Scientist: The target is a DUF5615 domain-containing protein from Bradyrhizobium.

Target sequence: MFYLIDAQLPPGLAEAMRRSGYDAAHVAEFAMANATDGAIWNEAISRSAVLITKDRDFSLLRAAKRQGPIVLWVRVGNIDNRTLVRQFLAAMPQIVEAVARGEAVIEFVGS

Starting nanobody: QVQLVESGGGLVQPGRSLRLSCAASGYTLGKYLVAWYRQAPGKQRELVASIFSSGTAGYADSVKGRFTISRDNGKNTVYLQMNSLKPEDTAVYYCNVVSRDYWGQGTQVTVSS

A model of the two together, with the target as the first chain:
């Protein structure tokens, strides 16, 4: 499974995911850091990716459609990037199971 | 003064069970994501299992079906039930409050015939 991380999330998340053995990339790695939401959406489709985003609009768009990329909606408060990355990686087992169940929208809530 | 104390480790034969405990003092675990990590000699520390405050649990592939993480908020404790232990489970096991990066000192588990 490929994970595509959008521009509002830290590039360090993609790096940490790769170190843990996950196939992941940040949109900046494809020169898409300033791409439109539509371009990001289409890139996720073309790569059969799980789209990881802070943007609620992607989760709403996915919920309104019968088909599209799995959207992992990151719902964290104002936390530093290191804390976000640690929590995300510790929750990867639960995320992998939700992806395997075919959930269209997965919410990650930090704690 | 925050303390996390792991206990329940030991030397056991393959196929046996152990239950690890992570008890907190000076800090309430109940609202936090708590994880068990392990580190074998010469290897990098790896995630074993984690549990959200909701009780939603997740497991590394190497332990799925054999290990169970649980929490008892009344005792301010998180557990790791380890069944069908294998030699490759030999490691020091650490509990961690992920958002605060609090760690215990670890408990040794050795699985040997």
């Amino acid at each position: 499974m490929f994970y595509l991380i959008d521009a509002q999330l830290p590039p360090g998340l993609a790096e940490a995911m790769r170190r843990s053995g996950y196939d992941a990339a940040h949109v900046a790695e494809f020169a898409m850091a300033n791409a439109t939401d539509g371009a990001i959406w289409n890139e996720a489709i073309s790569r059969s990716a799980v789209l990881i985003t802070k943007d609620r609009d992607f989760s709403l768009l996915r919920a309104a459609k019968r088909q599209g990329p799995i959207v992992l909606w990151v719902r964290v408060g104002n936390i530093d990037n290191r804390t976000l990355v640690r929590q995300f990686l510790a929750a990867m087992p639960q995320i992998v199971e939700a992806v395997a169940r075919g959930e269209a929208v997965i919410e990650f809530v930090g704690s | 003064q925050v303390q996390l104390v792991e206990s329940g480790g030991g030397l056991v034969q393959p196929g046996r069970s152990l239950r690890l405990s992570c008890a907190a003092s000076g800090y309430t675990l109940g609202k936090y994501l708590v994880a068990w990590y392990r580190q074998a000699p010469g290897k990098q520390r790896e995630l074993v299992a984690s549990i959200f405050s909701s009780g939603t649990a997740g497991y590394a592939d190497s332990v799925k079906g054999r290990f169970t993480i649980s929490r008892d908020n009344g005792k301010n404790t998180v557990y790791l039930q380890m069944n069908s232990l294998k030699p490759e489970d030999t490691a020091v096991y650490y509990c961690n409050v992920v958002s605060r990066d609090y760690w215990g000192q670890g408990t040794q588990v050795t699985v040997s015939s």

Colleague: Every structure and every effect on binding here comes from computation, with nothing measured.

Scientist: Numbering straight along each chain, what happens with S50G and I51R in the nanobody's CDR2, plus S99T in CDR3?

Colleague: That design ranks far worse. Originally S50 hydrogen-bonds to the target's Q94 and the backbone of A90, S99 bonds to the target's R86 and S111, and I51 grazes Q94. The variant sits elsewhere, with G50 and R51 brushing the target's F30 and T99 against its F2. Losing the S50 hydroxyl may contribute, but the changes come together.

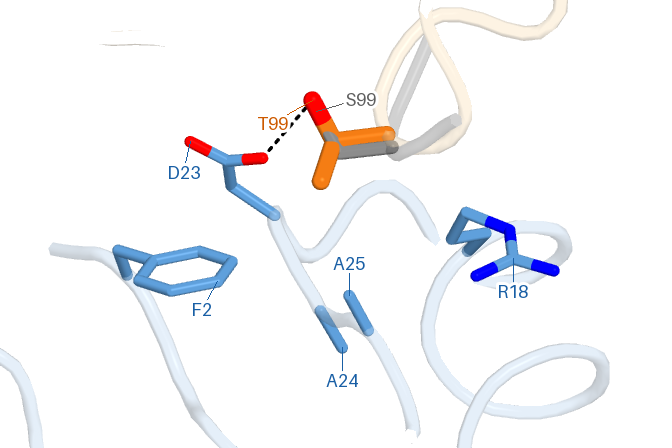
S99T with target residues F2, R18 and D23; close-ups show old side chains in gray, new ones in orange and the target in blue. Only one of the repeated predictions is pictured each time, with dashes for its possible hydrogen bonds; only those that persist from model to model count as bonds in the text.

Scientist: What about Y32F in CDR1, with F52N in CDR2 and V98F in CDR3?

Colleague: By the model, it is much less likely to bind, and no reliable pose emerges. Y32 only skims the target's S111, but F52 lies against its A91 and Q94, and V98 against R86, Q87 and A90. Asparagine gives up nonpolar surface, while phenylalanine may be too bulky at 98.

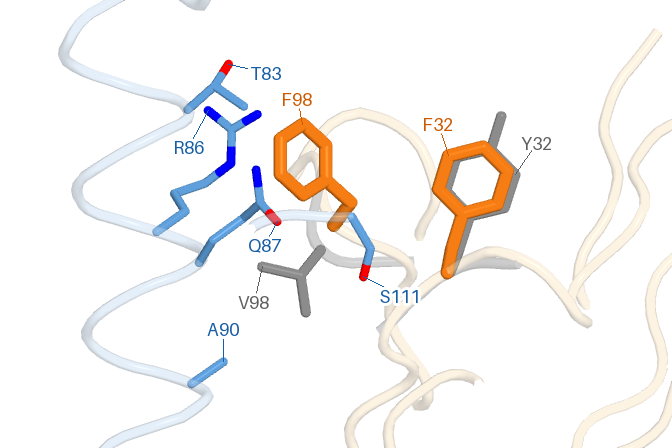
V98F and Y32F with target residues R86, Q87, A90 and S111.

Scientist: And L33N in CDR1, with S99N and D101E in CDR3?

Colleague: This also ranks far worse, with no dependable placement. L33 normally rests on the target's Q87, S99 bonds to the backbone of S111, and D101 forms a salt bridge with R86. Glutamate keeps the charge but reaches farther, and the asparagines change shape or polarity, so any of them could be responsible.

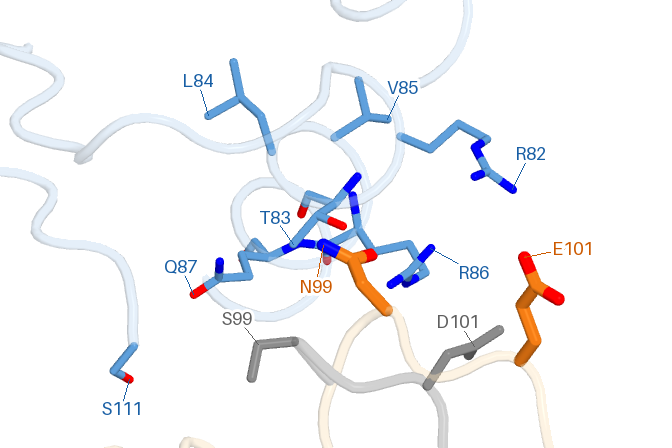
S99N and D101E with target residues R86, Q87 and S111.

Scientist: How does L33V do alone?

Colleague: Binding becomes much less likely, by the model. Leucine touches the target's Q87 while its backbone bonds to S111, and with valine the complex is unresolved. Valine is still hydrophobic, so its shorter reach may be the problem.

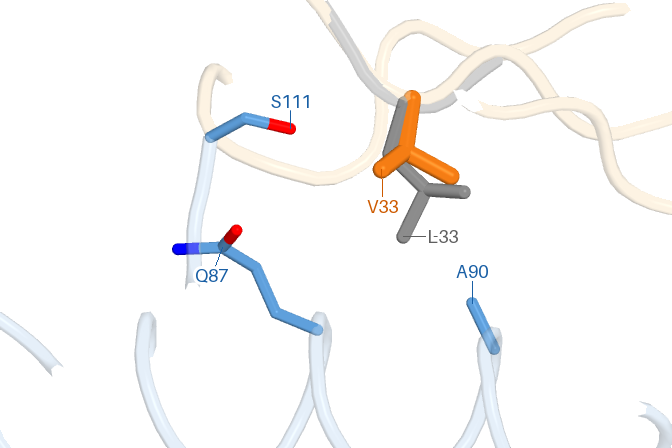
L33V with target residues Q87, A90 and S111.

Scientist: Suppose we combine L33I and V98P.

Colleague: The pair ranks far below the start, and the model cannot settle on a pose. Both original residues lean on the target's Q87. Isoleucine branches closer to the backbone and proline restricts it, so together they may distort that shared patch.

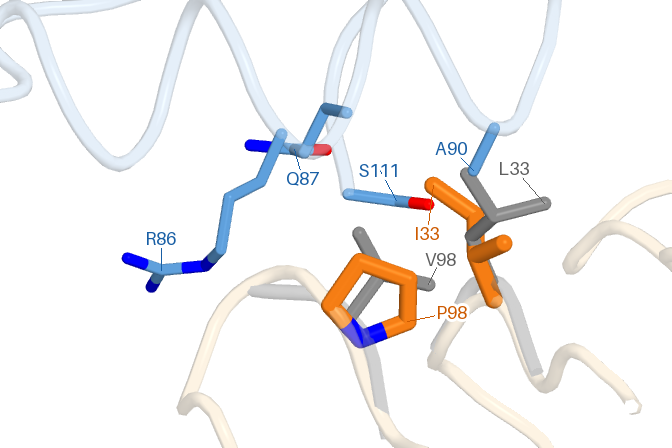
L33I and V98P with target residues R86, Q87, A90 and S111.

Scientist: What if V98P comes with F52L and Y59S in CDR2?

Colleague: That ranks better and becomes the working design. L52 covers the target's A91 and Q94 as phenylalanine does, and position 59 still only grazes P93. P98 keeps the backbone hydrogen bond to R86 and the packing on R86 and Q87, but not A90. The nanobody's L33 also leaves Q87, and S99 loses its bonds to R86 and S111. These contacts don't explain the gain, though proline might stiffen CDR3 helpfully.

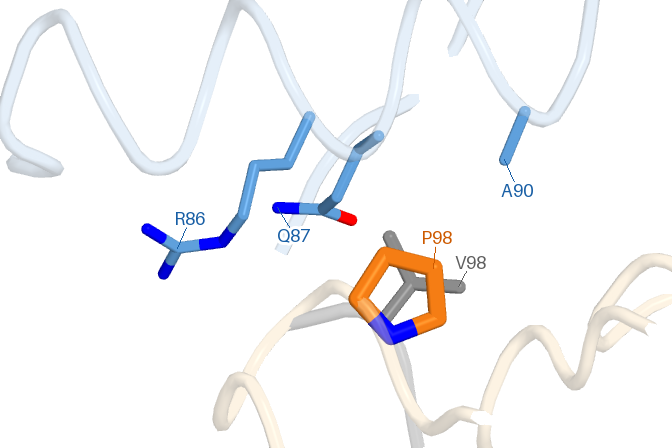
V98P with target residues R86, Q87 and A90.

Scientist: From there, what do L52E, S59W and D101Q do?

Colleague: They make binding far less likely, by the model, leaving no credible pose. Glutamate puts a charge where leucine meets the target's A91, tryptophan adds bulk near P93, and glutamine cannot form a salt bridge with R86. Each is a plausible cost.

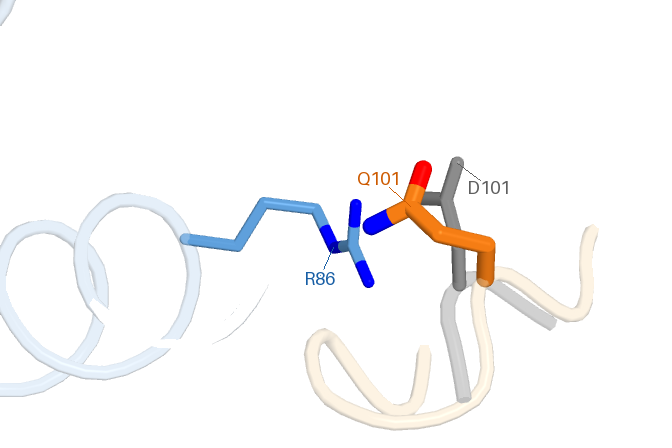
D101Q with target residue R86.

Scientist: And P98R by itself?

Colleague: It ranks far worse than the working design. Proline fits against the target's R86 and Q87, whereas arginine yields no trustworthy complex. A long, positive side chain probably suits that spot poorly beside R86, itself positive.

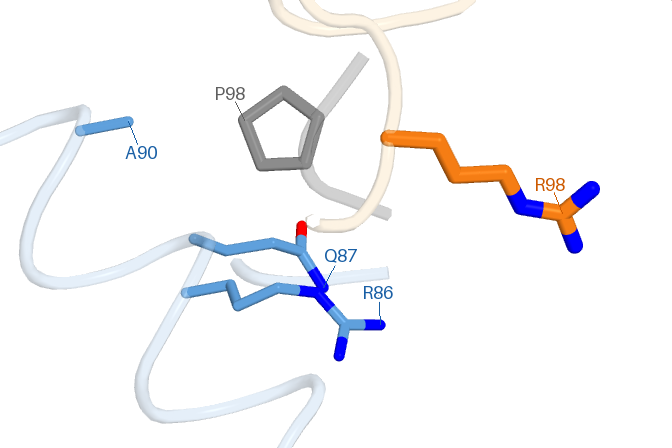
P98R with target residues R86, Q87 and A90.

Scientist: How about S50I, P98K and S99Y together?

Colleague: Again the ranking falls steeply, and the pose is uncertain. Isoleucine lacks the hydroxyl that S50 offers the target's A90 and Q94, and tyrosine is much larger than the serine resting on Q87. Lysine brings positive charge near R86, possibly repeating arginine's problem.

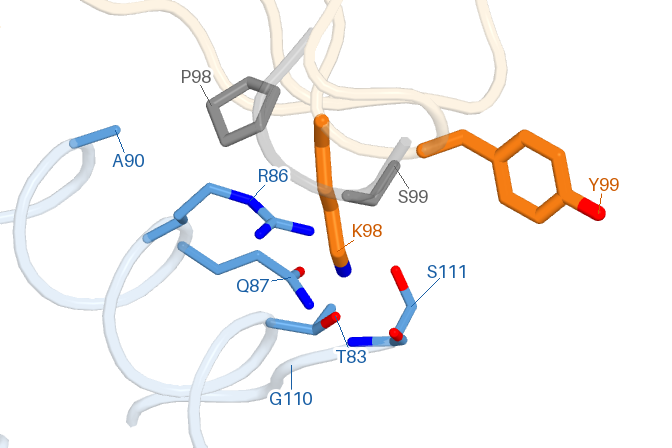
P98K and S99Y with target residues R86, Q87 and S111.

Scientist: What comes of S50D with D101S?

Colleague: The model finds it much less likely to bind and cannot place it reliably. Aspartate is polar, but cannot donate a hydrogen bond to the backbone carbonyl of the target's A90 as serine can. Meanwhile, serine at 101 removes the charge that pairs with R86.

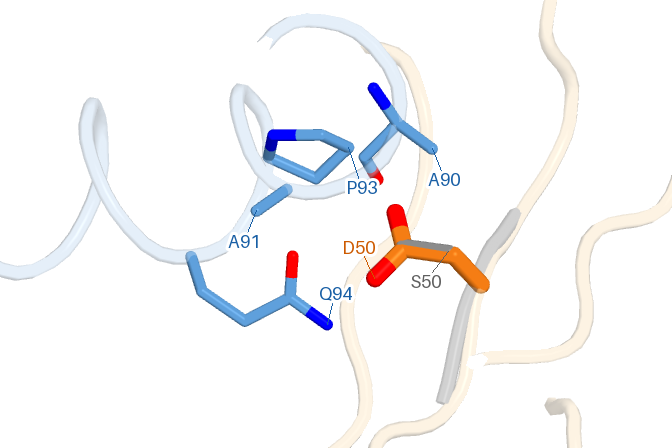
S50D with target residues A90, A91, P93 and Q94.

Scientist: And G58S in CDR2 with D101L?

Colleague: It ranks far worse, without a convincing complex. G58 lies just within reach of the target's P93 and Q94, where a side chain might crowd. Leucine resembles aspartate in shape but offers R86 no charge, another possible cause.

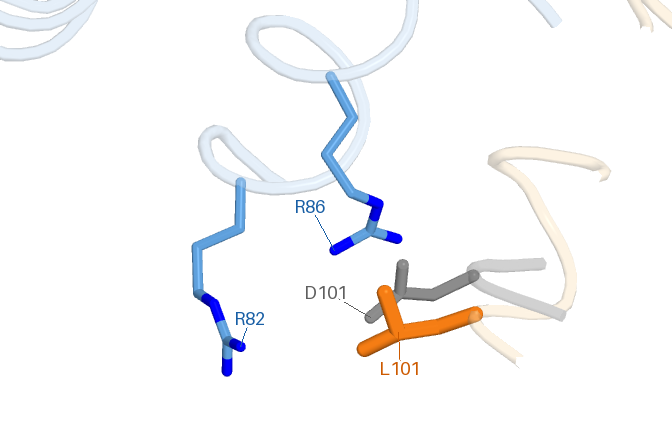
D101L with target residues R82 and R86.

Scientist: What about Y32T and A57G, in CDR1 and CDR2?

Colleague: This one is more likely to bind, by the model, and becomes the working design. Neither residue at 32 touches the target consistently, and position 57 brushes its Q94 before and after. The nanobody's L33 regains its packing on Q87, so the benefit may be indirect, with smaller side chains letting the loops settle.

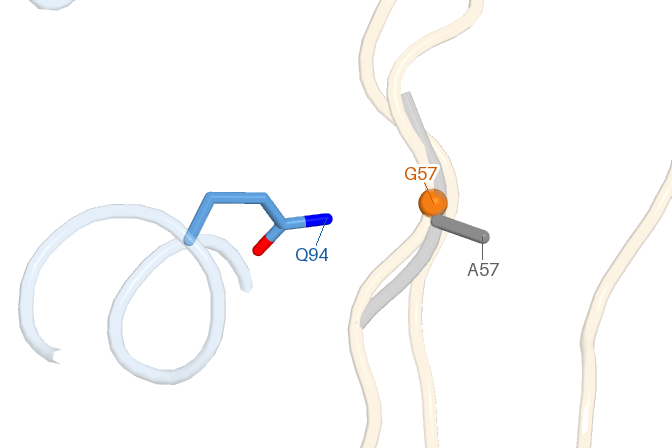
A57G with target residue Q94.

Scientist: How does L33I fare on that background?

Colleague: It ranks better, and the working design takes it on. Leucine contacts the target's Q87 and A90. Isoleucine keeps Q87, trades A90 for F108 on a strand, and gains a backbone hydrogen bond to S111. Its branching seems to suit that aromatic neighbor. Yet L33I with V98P ranks far worse on the starting nanobody, so their value apparently depends on the other changes.

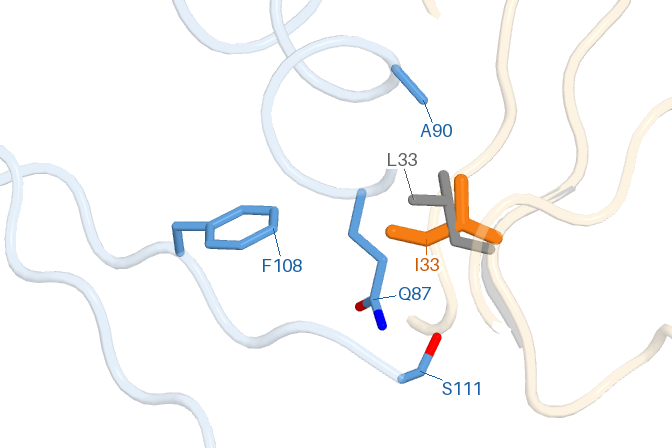
L33I with target residues Q87, A90, F108 and S111.

Scientist: Then I33G with I51V?

Colleague: Predicted binding becomes far less likely. The nanobody shifts to another pose, where G33 makes a backbone bond to the target's D57 and V51 has no lasting contact. I51 only skims Q94, so losing the side chain that covers Q87 and F108 is the likelier cause, although it isn't isolated.

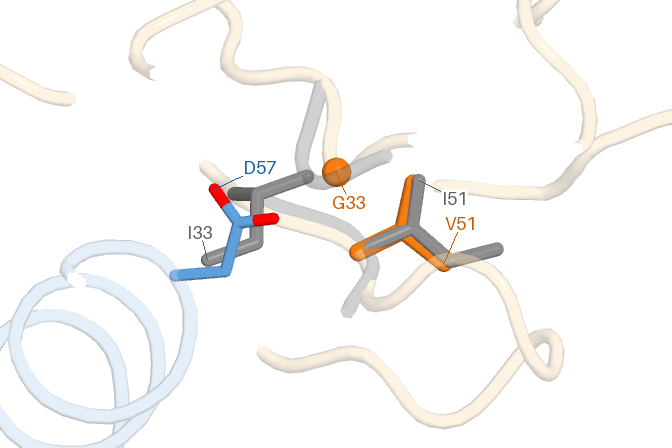
I33G and I51V with target residue D57.

Scientist: What do L52R, G57F and D101N give?

Colleague: A far worse ranking and no well-defined pose. Arginine replaces a compact hydrophobic contact with the target's A91 and Q94, and phenylalanine adds a ring where glycine passes close to Q94. Asparagine keeps aspartate's size but loses its ionic attraction to R86.

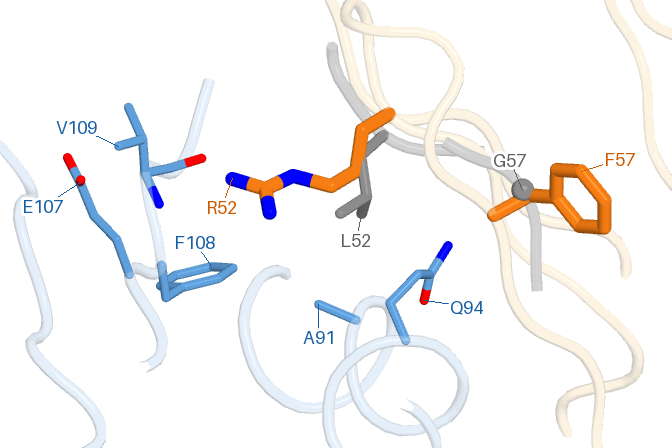
L52R and G57F with target residues A91, Q94 and F108.

Scientist: And L52F, S99G and D101R?

Colleague: By the model, that design is much less likely to bind, and its placement is unclear. Phenylalanine already fits against the target's A91 and Q94 in the starting design, so I suspect the others more. Glycine removes the hydroxyl now bonding to the backbone of S111, and arginine turns attraction to R86 into likely repulsion.

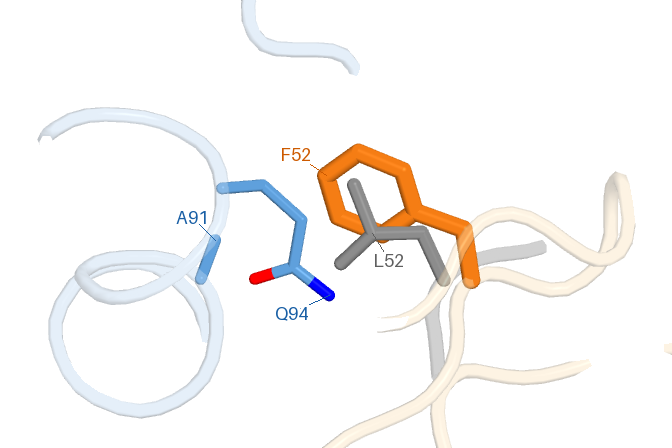
L52F with target residues A91 and Q94.

Scientist: What does S50A do alone?

Colleague: It ranks far worse, with no reliable pose. Alanine is essentially serine without the hydroxyl, so this is the cleanest evidence that the side-chain hydrogen bonds to the target's A90 and Q94 matter.

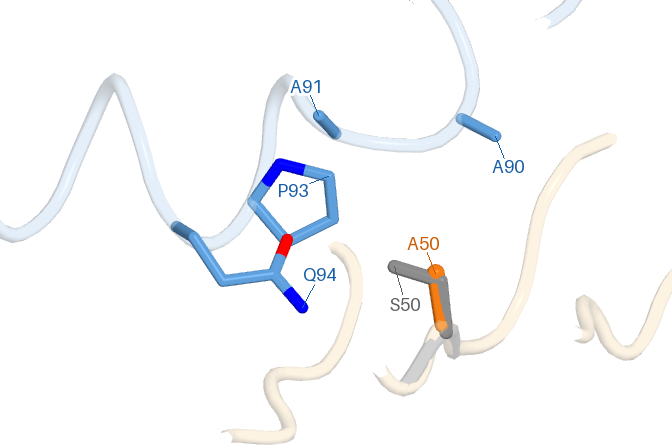
S50A with target residues A90, A91, P93 and Q94.

Scientist: And T32V?

Colleague: The ranking is about level, so the working design keeps threonine. T32 grazes the target's S111, and the similarly shaped valine packs against it more fully. Neither that closer contact nor the lost hydroxyl seems to matter much.

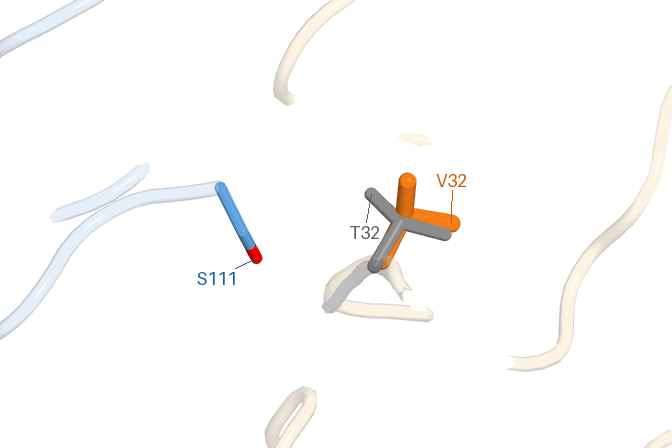
T32V with target residue S111.

Scientist: What about I33L and L52M, with S53H in CDR2?

Colleague: That ranks worse. Leucine returns to the target's Q87 and A90, giving up F108 and the bond to S111. M52 preserves the contacts with A91 and Q94, but H53 loses serine's hydrogen bond to S111 and merely brushes V109. The nanobody's S99 gains packing on Q87, apparently too little to compensate. The result agrees with the earlier preference for isoleucine here, though all the changes may contribute.

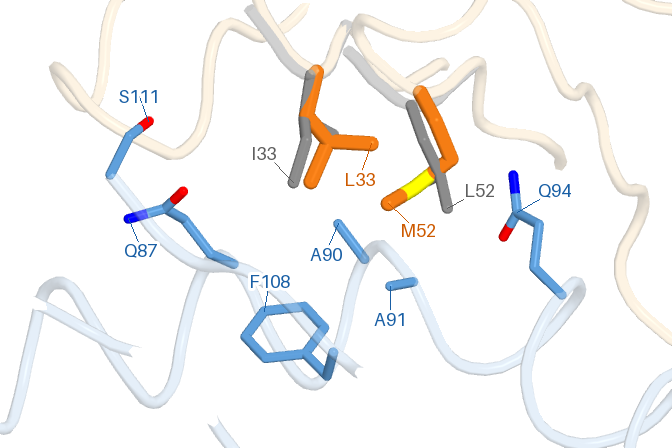
I33L and L52M with target residues Q87, A91, Q94, F108 and S111.

Scientist: Which design is best overall?

Colleague: The one carrying Y32T, L33I, F52L, A57G, Y59S and V98P. It ranks far better than the start, with a confidently predicted interface.

Its sequence is: QVQLVESGGGLVQPGRSLRLSCAASGYTLGKTIVAWYRQAPGKQRELVASILSSGTGGSADSVKGRFTISRDNGKNTVYLQMNSLKPEDTAVYYCNVPSRDYWGQGTQVTVSS

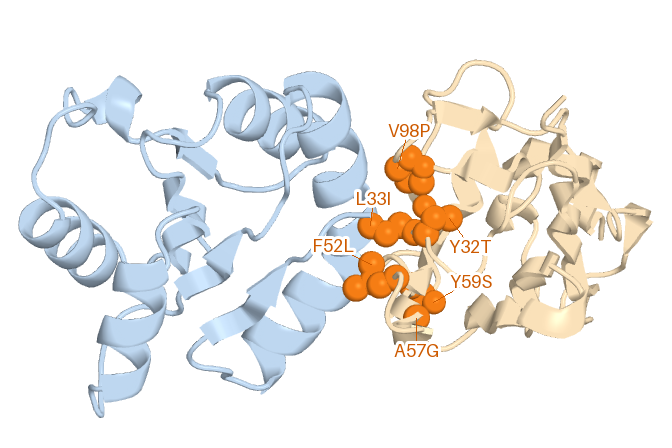
The whole final complex, with the target pale blue, the nanobody pale orange and side chains that differ from the start as orange spheres.

Scientist: So what does this target want from a binder?

Colleague: The predictions favor covering its helical surface from R86 to E97 and reaching across to F108 and S111. The nanobody's S50 supplies a small hydrogen-bond donor for A90 and Q94. Hydrophobic side chains do the packing: I33 on Q87 and F108, L52 on A91 and Q94, framework L47 on A90 and P93, and compact P98 on R86 and Q87. Serines at 53 and 99 bond to S111, and the backbone of T56 to Q94. D101 pairs with the target's R86 and framework K64 with its E97, although D101 is never changed alone and K64 is never varied.

The predictions argue against removing the hydroxyl at 50, shrinking 33 or putting a long positive side chain at 98. Less directly, they disfavor replacing D101 or putting a charge at 52. Position 32 accepts threonine or valine, while the choice at 33 needs judging alongside the rest of the design.